The target is a DUF4145 domain-containing protein from Xanthomonadaceae.

Target sequence: MFYPRKASIYPPPEPKSDRPDWVWDLGRKDTALSQVIDEMYVARANKLNVLTAIGLRTAFDRASFLLGVDENLSLNKKIEKLVEDGKLGKVEARHIEVAVNAGNAAAHRGWSPDDEQLAALLHVLEQFLRRNFSEPPIGQIGALIPPRPKEKKRGKPPASKAD

Starting minibinder sequence: SDLFDLSDDESLKKFLKKISKNPKKFAKEHGLDPKALEEFLSMLESGSSVSVESYVKIFVKILRNMPDSASFKIQAFFFRLIIKIIRKKQAQ

A model of the two together, with the target as the first chain:
Amino acid sequence: MFYPRKASIYPPPEPKSDRPDWVWDLGRKDTALSQVIDEMYVARANKLNVLTAIGLRTAFDRASFLLGVDENLSLNKKIEKLVEDGKLGKVEARHIEVAVNAGNAAAHRGWSPDDEQLAALLHVLEQFLRRNFSEPPIGQIGALIPPRPKEKKRGKPPASKAD
Amino acid sequence: SDLFDLSDDESLKKFLKKISKNPKKFAKEHGLDPKALEEFLSMLESGSSVSVESYVKIFVKILRNMPDSASFKIQAFFFRLIIKIIRKKQAQ
Repeated sequence: MFYPRKASIYPPPEPKSDRPDWVWDLGRKDTALSQVIDEMYVARANKLNVLTAIGLRTAFDRASFLLGVDENLSLNKKIEKLVEDGKLGKVEARHIEVAVNAGNAAAHRGWSPDDEQLAALLHVLEQFLRRNFSEPPIGQIGALIPPRPKEKKRGKPPASKAD
Repeated sequence: SDLFDLSDDESLKKFLKKISKNPKKFAKEHGLDPKALEEFLSMLESGSSVSVESYVKIFVKILRNMPDSASFKIQAFFFRLIIKIIRKKQAQ
């Protein structure tokens, strides 16, 4: 709750956006990816579920390019390549494939996920993006964790005449 | 409102100029539905009287026959344009 800075700074004039705060970190790494993601959340805030699902696919395509995958591959081949490169786990790849298929259905057939389905698809994309492009503040947290008390009840040997 | 004000996005402006020059040729080159593309351009000229839902429907029609292996850069430009339209309507 306190990773955003000062309290009292409150909401932009924009409509209800579910855009995660970590997306700002993406803007420092790639402007085009950040722009597509921002645009996807604008579509979601406007309840345009078909458009949101299309944006999900576009964001995945840009992300795969940034991770070194040949842009000319089909989306399925891009998923396979990301697994080979260690950027996707096998379970995660299965979920990304569902999200990409949903985006394809939206783009080519006008298929509209309902709000619950869309939330699940977005969660899959967000976890993938966060894992590959946004570092949580784990190092900062680690520095704050109190050290384990050491066992110091062993007496000192009386022979410590050394330096 | 002025849905054609693209002064802050030079690449999108160049994209629209390329399409407007010969929409049928552009559609054929990229696997787009040529009638849907021409209708989309006409809707842009009609301005703010066109609903967001209509823009989304025509966007799907434009992409209907696009191959899955095609460059997603074309889709990203259309997507960005539709989002600009939504944002302009919200600012009114």

All structures and effects described here come from computational prediction, and none has been measured.

## Trial 1: Position 56

The binder bearing Val56→Leu is predicted to underperform the running best, here the starting design. Val56, in binder helix 4, lies against target Val50 and Leu51, whereas leucine retains only Leu51. The compact, β-branched valine seems to fit this hydrophobic patch better than a longer chain does.

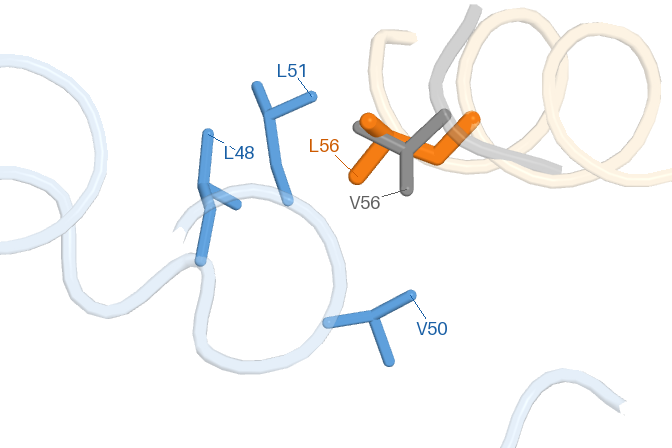
Val56→Leu near target Leu48, Val50 and Leu51, with the old side chain gray, the new one orange and target residues blue. These views use one predicted model apiece and draw its polar contacts as dashes; the text counts only contacts that most of the models share.

## Trial 2: Position 80

Arg80→Lys, in binder helix 5, has a neutral influence on predicted binding. Lysine gives up arginine's hydrogen bond to target Gln35 but still rests against target Glu39. A long, positive side chain beside that acidic residue may be sufficient.

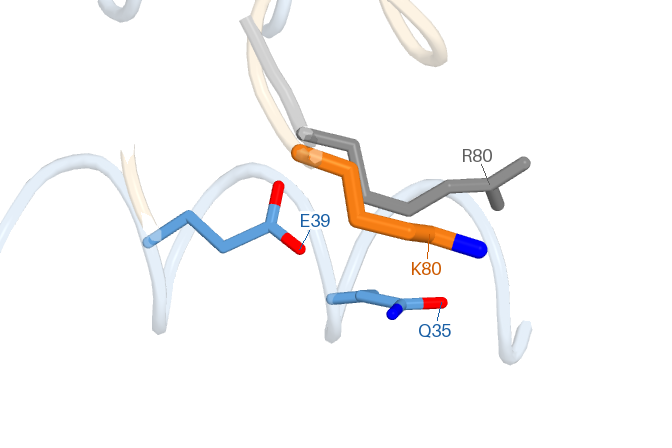
Arg80→Lys with target Gln35 and Glu39.

## Trial 3: Position 63

Predicted affinity following Leu63→Phe is essentially unchanged. This helix 4 residue hydrogen-bonds to target His108 through its own backbone, which phenylalanine does equally well. The tolerance plausibly reflects a contact that requires no particular side chain.

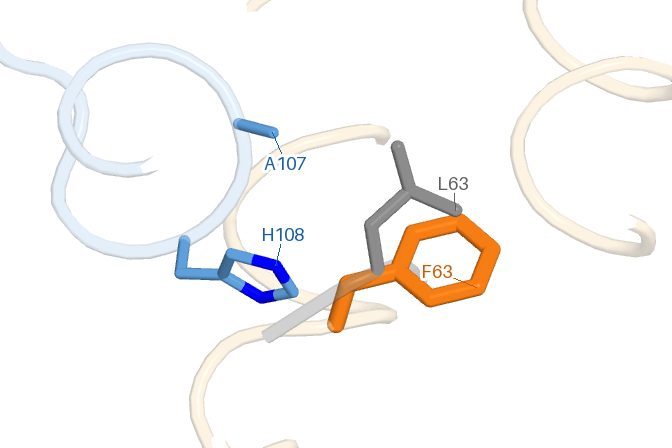
Leu63→Phe beside target Ala107 and His108.

## Trial 4: Positions 68, 76 and 80

Asp68→Asn + Ala76→Leu + Arg80→Asn renders the binder less potent in the prediction. Loop residue 68 loses its faint contact with target Asn104 and His108. In helix 5, Leu76 reaches target Val36, and Asn80 hydrogen-bonds to target Glu39 instead of Gln35. Binder Val56 meanwhile leaves target Val50 and Leu51, and binder Phe59 leaves target Ile54. This lost hydrophobic packing may outweigh the gains, although no single substitution can be blamed.

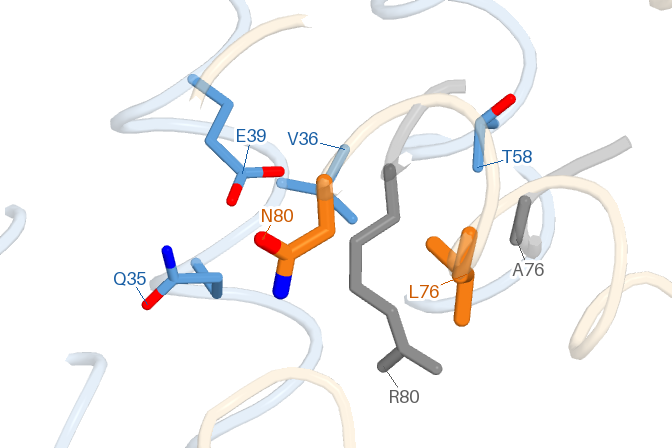
Arg80→Asn and Ala76→Leu with target Gln35, Val36, Glu39 and Thr58.

## Trial 5: Positions 59, 60 and 64

The binder bearing Phe59→Leu + Val60→Ala + Arg64→Gln is predicted to perform like the running best. The smaller residues at 59 and 60 relinquish packing against target Leu51, Ile54 and Gly110, while residue 64 exchanges a backbone hydrogen bond to target His108 for contact with Ile54. The binder also shifts on the target, and this repositioning may offset what helix 4 loses.

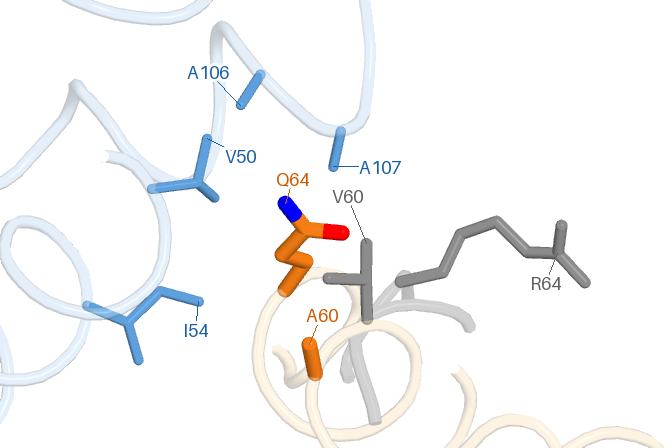
Val60→Ala and Arg64→Gln near target Val50, Ile54, Ala106 and Ala107, with the old binder superimposed on the new pose.

## Trial 6: Position 90

Gln90→Ser, near the end of helix 5, neither favors nor disfavors modelled binding. Glutamine hydrogen-bonds to target Asn46, which the shorter serine only grazes. Either this peripheral bond contributes little, or new packing of binder Ile86 against Asn46 compensates.

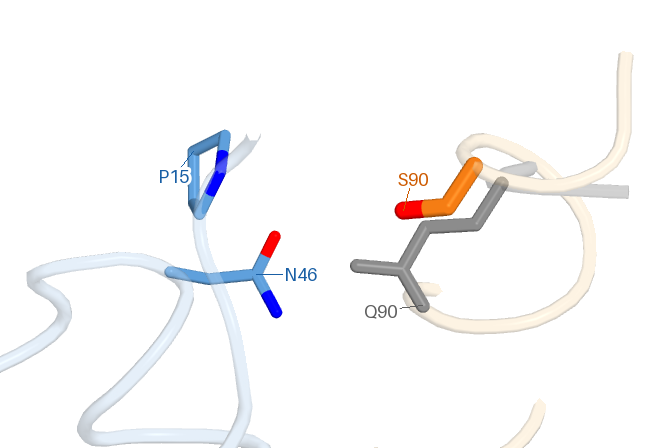
Gln90→Ser with target Pro15 and Asn46.

## Trial 7: Positions 72, 80 and 86

Computed affinity following Phe72→Tyr + Arg80→Leu + Ile86→Tyr turns out lower. Tyr72 leaves target Arg57 and Leu75 for Arg62 and a hydrogen bond to Glu71. Leu80 packs against target Gln35, Val36 and Glu39 but cannot form a side-chain hydrogen bond, while Tyr86 adds one to target Asn46. Binder Val52 and Phe59 lose target Leu48 and Leu51, respectively, so the new polar contacts may come at the expense of hydrophobic fit.

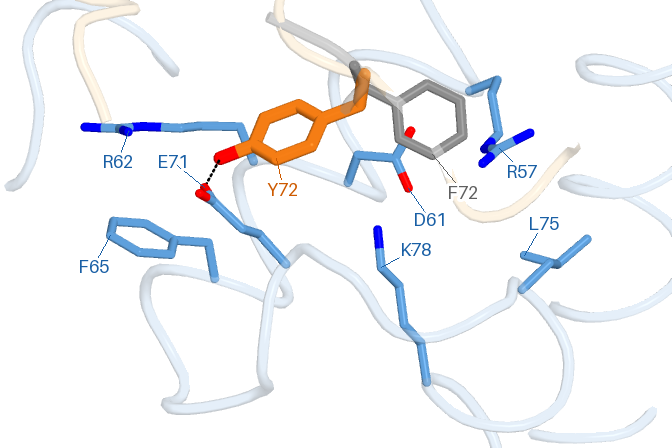
Phe72→Tyr among target Arg57, Asp61, Arg62, Glu71 and Leu75.

## Trial 8: Positions 56, 60 and 79

Val56→Trp + Val60→Ala + Phe79→Trp is predicted to make the binder less potent. Trp56 trades target Val50 for Tyr3, and Ala60 no longer reaches target Gly110. Phe79, in helix 5, sits against target Glu39, Met40, Leu51 and Gly55; tryptophan extends to Val36 and Ile54 and hydrogen-bonds to the Leu51 backbone. However, binder Val52 loses target Leu48, and binder Leu63 loses its bond to target His108. The bulky indoles may together displace helix 4.

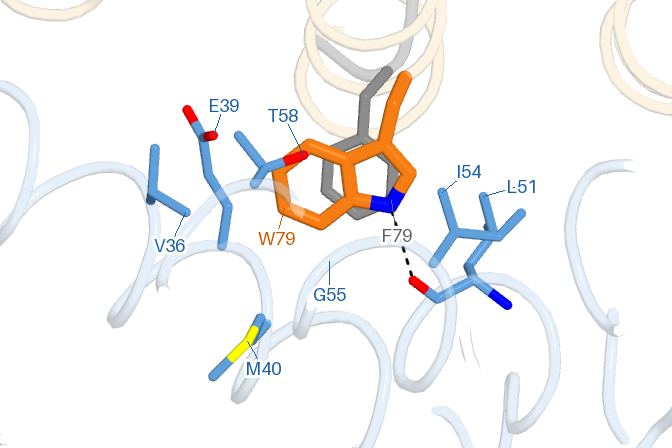
Phe79→Trp among target Val36, Glu39, Met40, Leu51, Ile54 and Gly55.

## Trial 9: Positions 60, 80 and 83

The binder bearing Val60→Tyr + Arg80→Ser + Ile83→Tyr falls far below the running best in the prediction. Tyr60 abandons target Gly110 for Val50, Ile54 and the Leu51 backbone. Ser80 bonds to target Glu39 rather than Gln35, and Tyr83 gains a hydrogen bond to target Glu14 but loses Ala43. The binding geometry changes, breaking the bonds from binder Leu63 to target His108 and binder Gln75 to target Arg57. The rings may be too large for sites that accommodate valine and isoleucine.

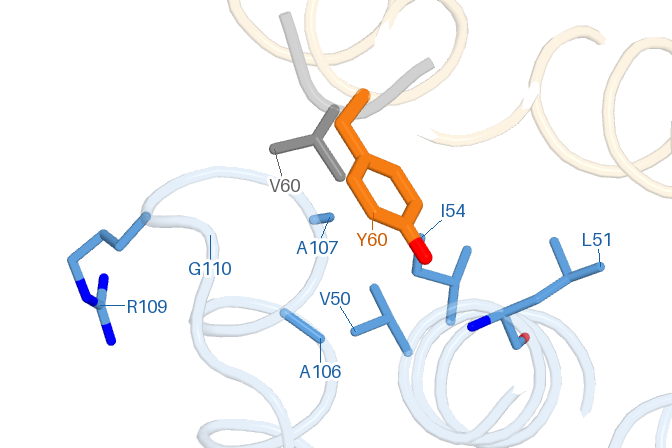
Val60→Tyr with target Val50, Leu51, Ile54 and Gly110.

## Trial 10: Position 73

Lys73→Glu, in helix 5, favors predicted binding, and this design becomes the running best. The substitution removes a salt bridge to target Glu71, and the glutamate finds no lasting partner. Elsewhere, binder Leu63 gains target Ile54, binder Phe72 gains target Ala32, and binder Gln75 bonds to target Thr58, although binder Val56 loses its packing. These contacts do not readily explain the gain, but the salt bridge appears dispensable.

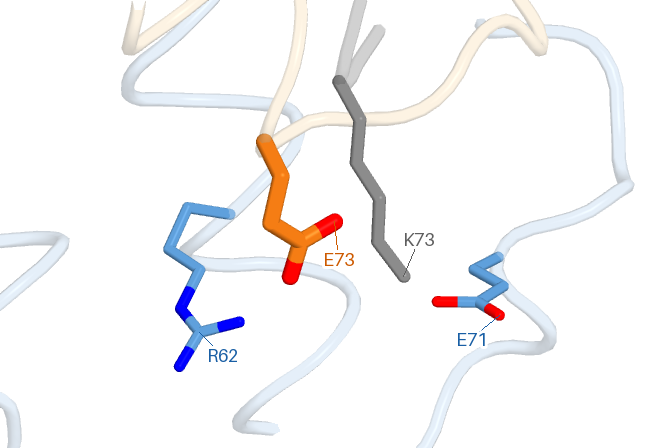
Lys73→Glu near target Arg62 and Glu71.

## Trial 11: Positions 11, 70 and 75

Predicted affinity following Ser11→Ala + Ala70→Gly + Gln75→Leu turns out higher, and all three substitutions are carried forward alongside Glu73. Residue 11, in helix 1, makes no persistent target contact in either form. Binder Leu75 sacrifices glutamine's hydrogen bonds to target Arg57 and Thr58 and only brushes them. In the loop, where alanine skimmed target Asp61, Gly70 forms a backbone-to-backbone hydrogen bond with target Glu71. Binder Asp68 gains a backbone bond to target Arg57, and binder Val56 recovers target Val50 and Leu51. Glycine's conformational freedom may help seat the loop, but its contribution is not isolated.

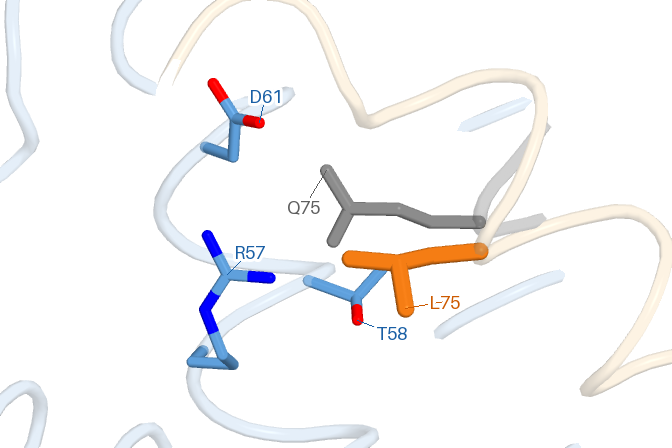
Gln75→Leu beside target Arg57, Thr58 and Asp61.

## Trial 12: Position 64

Arg64→Lys leaves the binder neither more nor less potent in the model. Arg64 now has only marginal contact with target His108, whereas Lys64 forms a backbone hydrogen bond to it. The exchange conserves charge, and the added bond apparently counts for little.

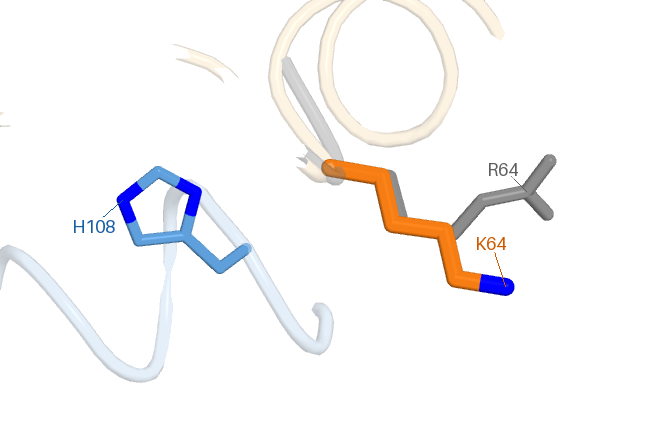
Arg64→Lys beside target His108.

## Trial 13: Positions 68, 72 and 86

The binder bearing Asp68→His + Phe72→Met + Ile86→Phe is predicted to do worse than the running best. His68 moves from target Arg57, Ser74 and Leu75 to His108. Phe72 is by now seated among target Ala32, Val36, Thr58 and Arg62, and methionine leaves this site for Asp61 and Glu71. Phe86 broadens its packing from target Leu48 to Val42 and Asn46. Binder Gly70 also loses its backbone bond, and binder Glu73 approaches the like-charged target Glu71, suggesting a poorer fit around the loop.

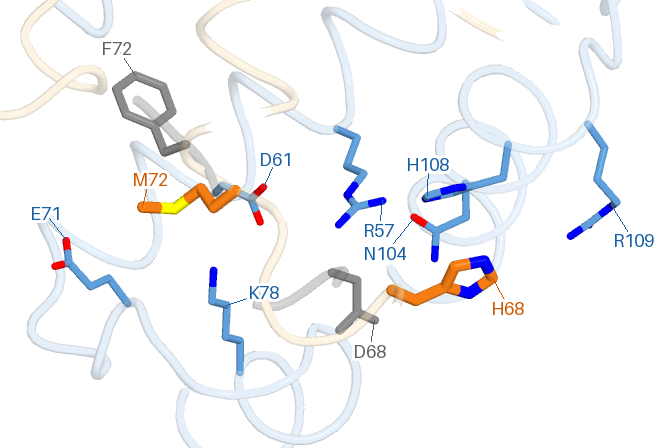
Phe72→Met and Asp68→His with target Arg57, Asp61, Glu71 and His108.

## Trial 14: Positions 68, 72 and 83

Asp68→His + Phe72→Glu + Ile83→His strongly disfavors predicted binding. The binder cannot be placed reliably, so the new contacts are unknown. Replacing Phe72 and Ile83 with polar residues may remove hydrophobic anchors at both ends of helix 5, and burying a glutamate is generally costly.

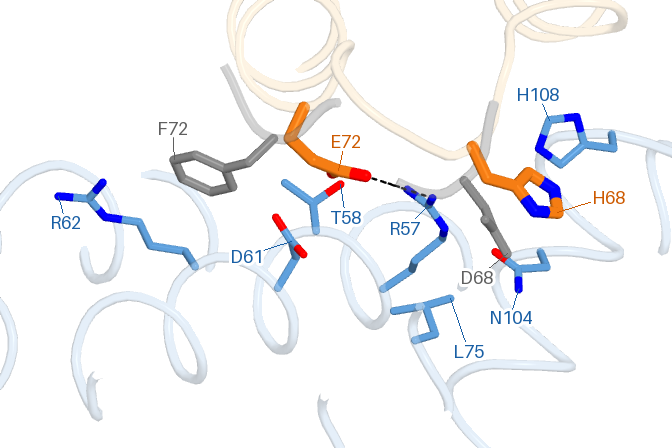
Phe72→Glu and Asp68→His near target Arg57, Thr58, Arg62 and His108.

## Trial 15: Position 68

Modelled affinity following Asp68→Asn stays about the same. Asparagine keeps the backbone bond to target Arg57 and exchanges packing against target Ser74 and Leu75 for a hydrogen bond to His108. A similarly sized, neutral residue therefore seems adequate here.

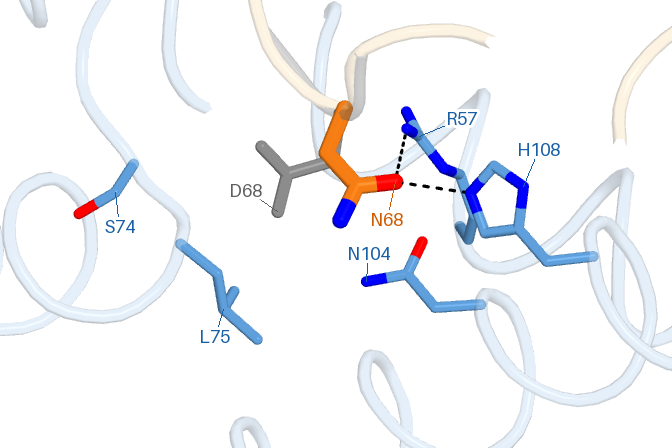
Asp68→Asn with target Arg57, Ser74, Leu75 and His108.

## Trial 16: Positions 68, 80 and 91

Asp68→Tyr + Arg80→Tyr + Ala91→Val renders the binder much less potent in the prediction. Tyr68 retains the backbone bond to target Arg57 but packs against Arg57, Asn104 and His108 instead of Ser74 and Leu75. Tyr80 loses target Gln35 and offers no positive charge to Glu39, while Val91 scarcely reaches target Pro12. Binder Val60, Leu63 and Phe79 lose target Gly110, Ala107 and Ile54, respectively, hinting that the added bulk loosens the wider interface.

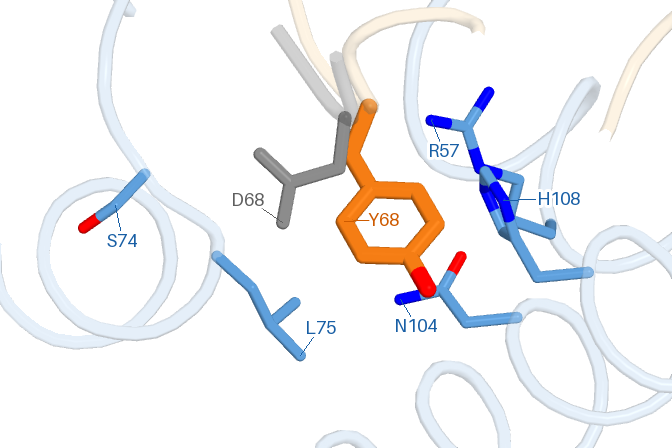
Asp68→Tyr among target Arg57, Ser74, Leu75, Asn104 and His108.

## Trial 17: Positions 63, 66 and 69

The binder bearing Leu63→Phe + Met66→Phe + Ser69→Asp is predicted to underperform the running best by a wide margin. Phe63 keeps its backbone bond to target His108 but loses Ala107, and Phe66 engages His108 more fully than methionine does. Ser69 hydrogen-bonds to the backbone of target Asn72, a contact that aspartate forfeits. The binder's Gly70 bond disappears too, as does packing of its Val56 and Phe59 against target Leu51. Since Leu63→Phe alone is tolerated in the starting design, the loop substitutions are the likelier cause.

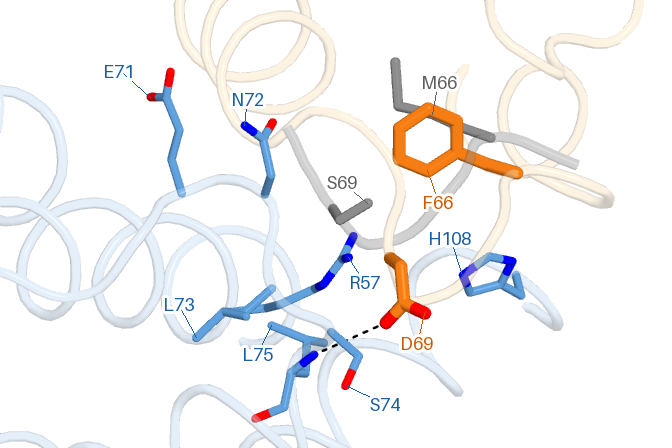
Ser69→Asp and Met66→Phe near target Glu71, Asn72, Ser74 and His108.

## The final design

The best design overall comes from trial 11 and carries Ser11→Ala + Ala70→Gly + Lys73→Glu + Gln75→Leu. It is predicted to bind far better than the starting design, with a confidently modelled interface.

Final sequence: SDLFDLSDDEALKKFLKKISKNPKKFAKEHGLDPKALEEFLSMLESGSSVSVESYVKIFVKILRNMPDSGSFEILAFFFRLIIKIIRKKQAQ

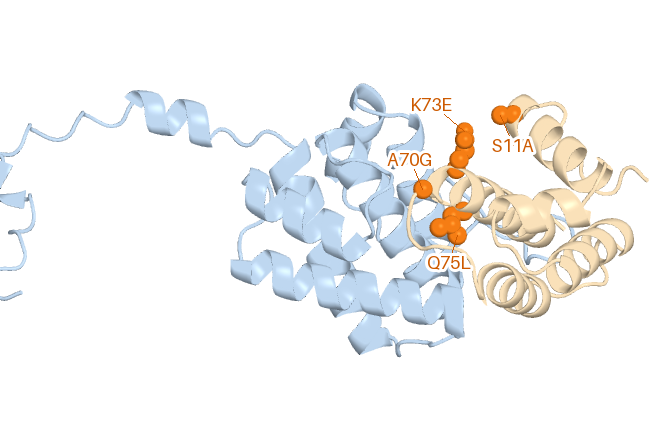
The final complex, with the target pale blue, the binder pale orange and side chains that differ from the start as orange spheres.

## What the target requires

The predictions favor hydrophobic side chains of well-matched size. Binder Val52, Val56, Phe59, Ile82 and Ile86 cover the patch formed by target Leu48, Val50, Leu51 and Ile54, with valine preferred to leucine at 56. Binder Phe72 lies among target Ala32, Val36, Thr58 and Arg62, Phe79 against target Met40, Leu51 and Gly55, and Ile83 against target Val42 and Ala43. Every design altering position 72, 79 or 83 fares worse, although always with other substitutions present.

In the loop, the predictions favor small residues that permit hydrogen bonds involving the backbone: aspartate or asparagine at 68, serine at 69 and glycine at 70, facing target Arg57, Asn72 and Glu71. Position 80 appears to suit arginine or lysine beside target Glu39. Positions 63, 64 and 90 tolerate the single substitutions tried, and neither the salt bridge at 73 nor the hydrogen bonds at 75 appear necessary.

The predictions argue against combinations that add bulky rings at 56, 60, 66, 68 or 83, place polar residues at 72 and 83, or disturb the loop's backbone bonds. Additional contacts seem of little value when they cost the existing hydrophobic fit.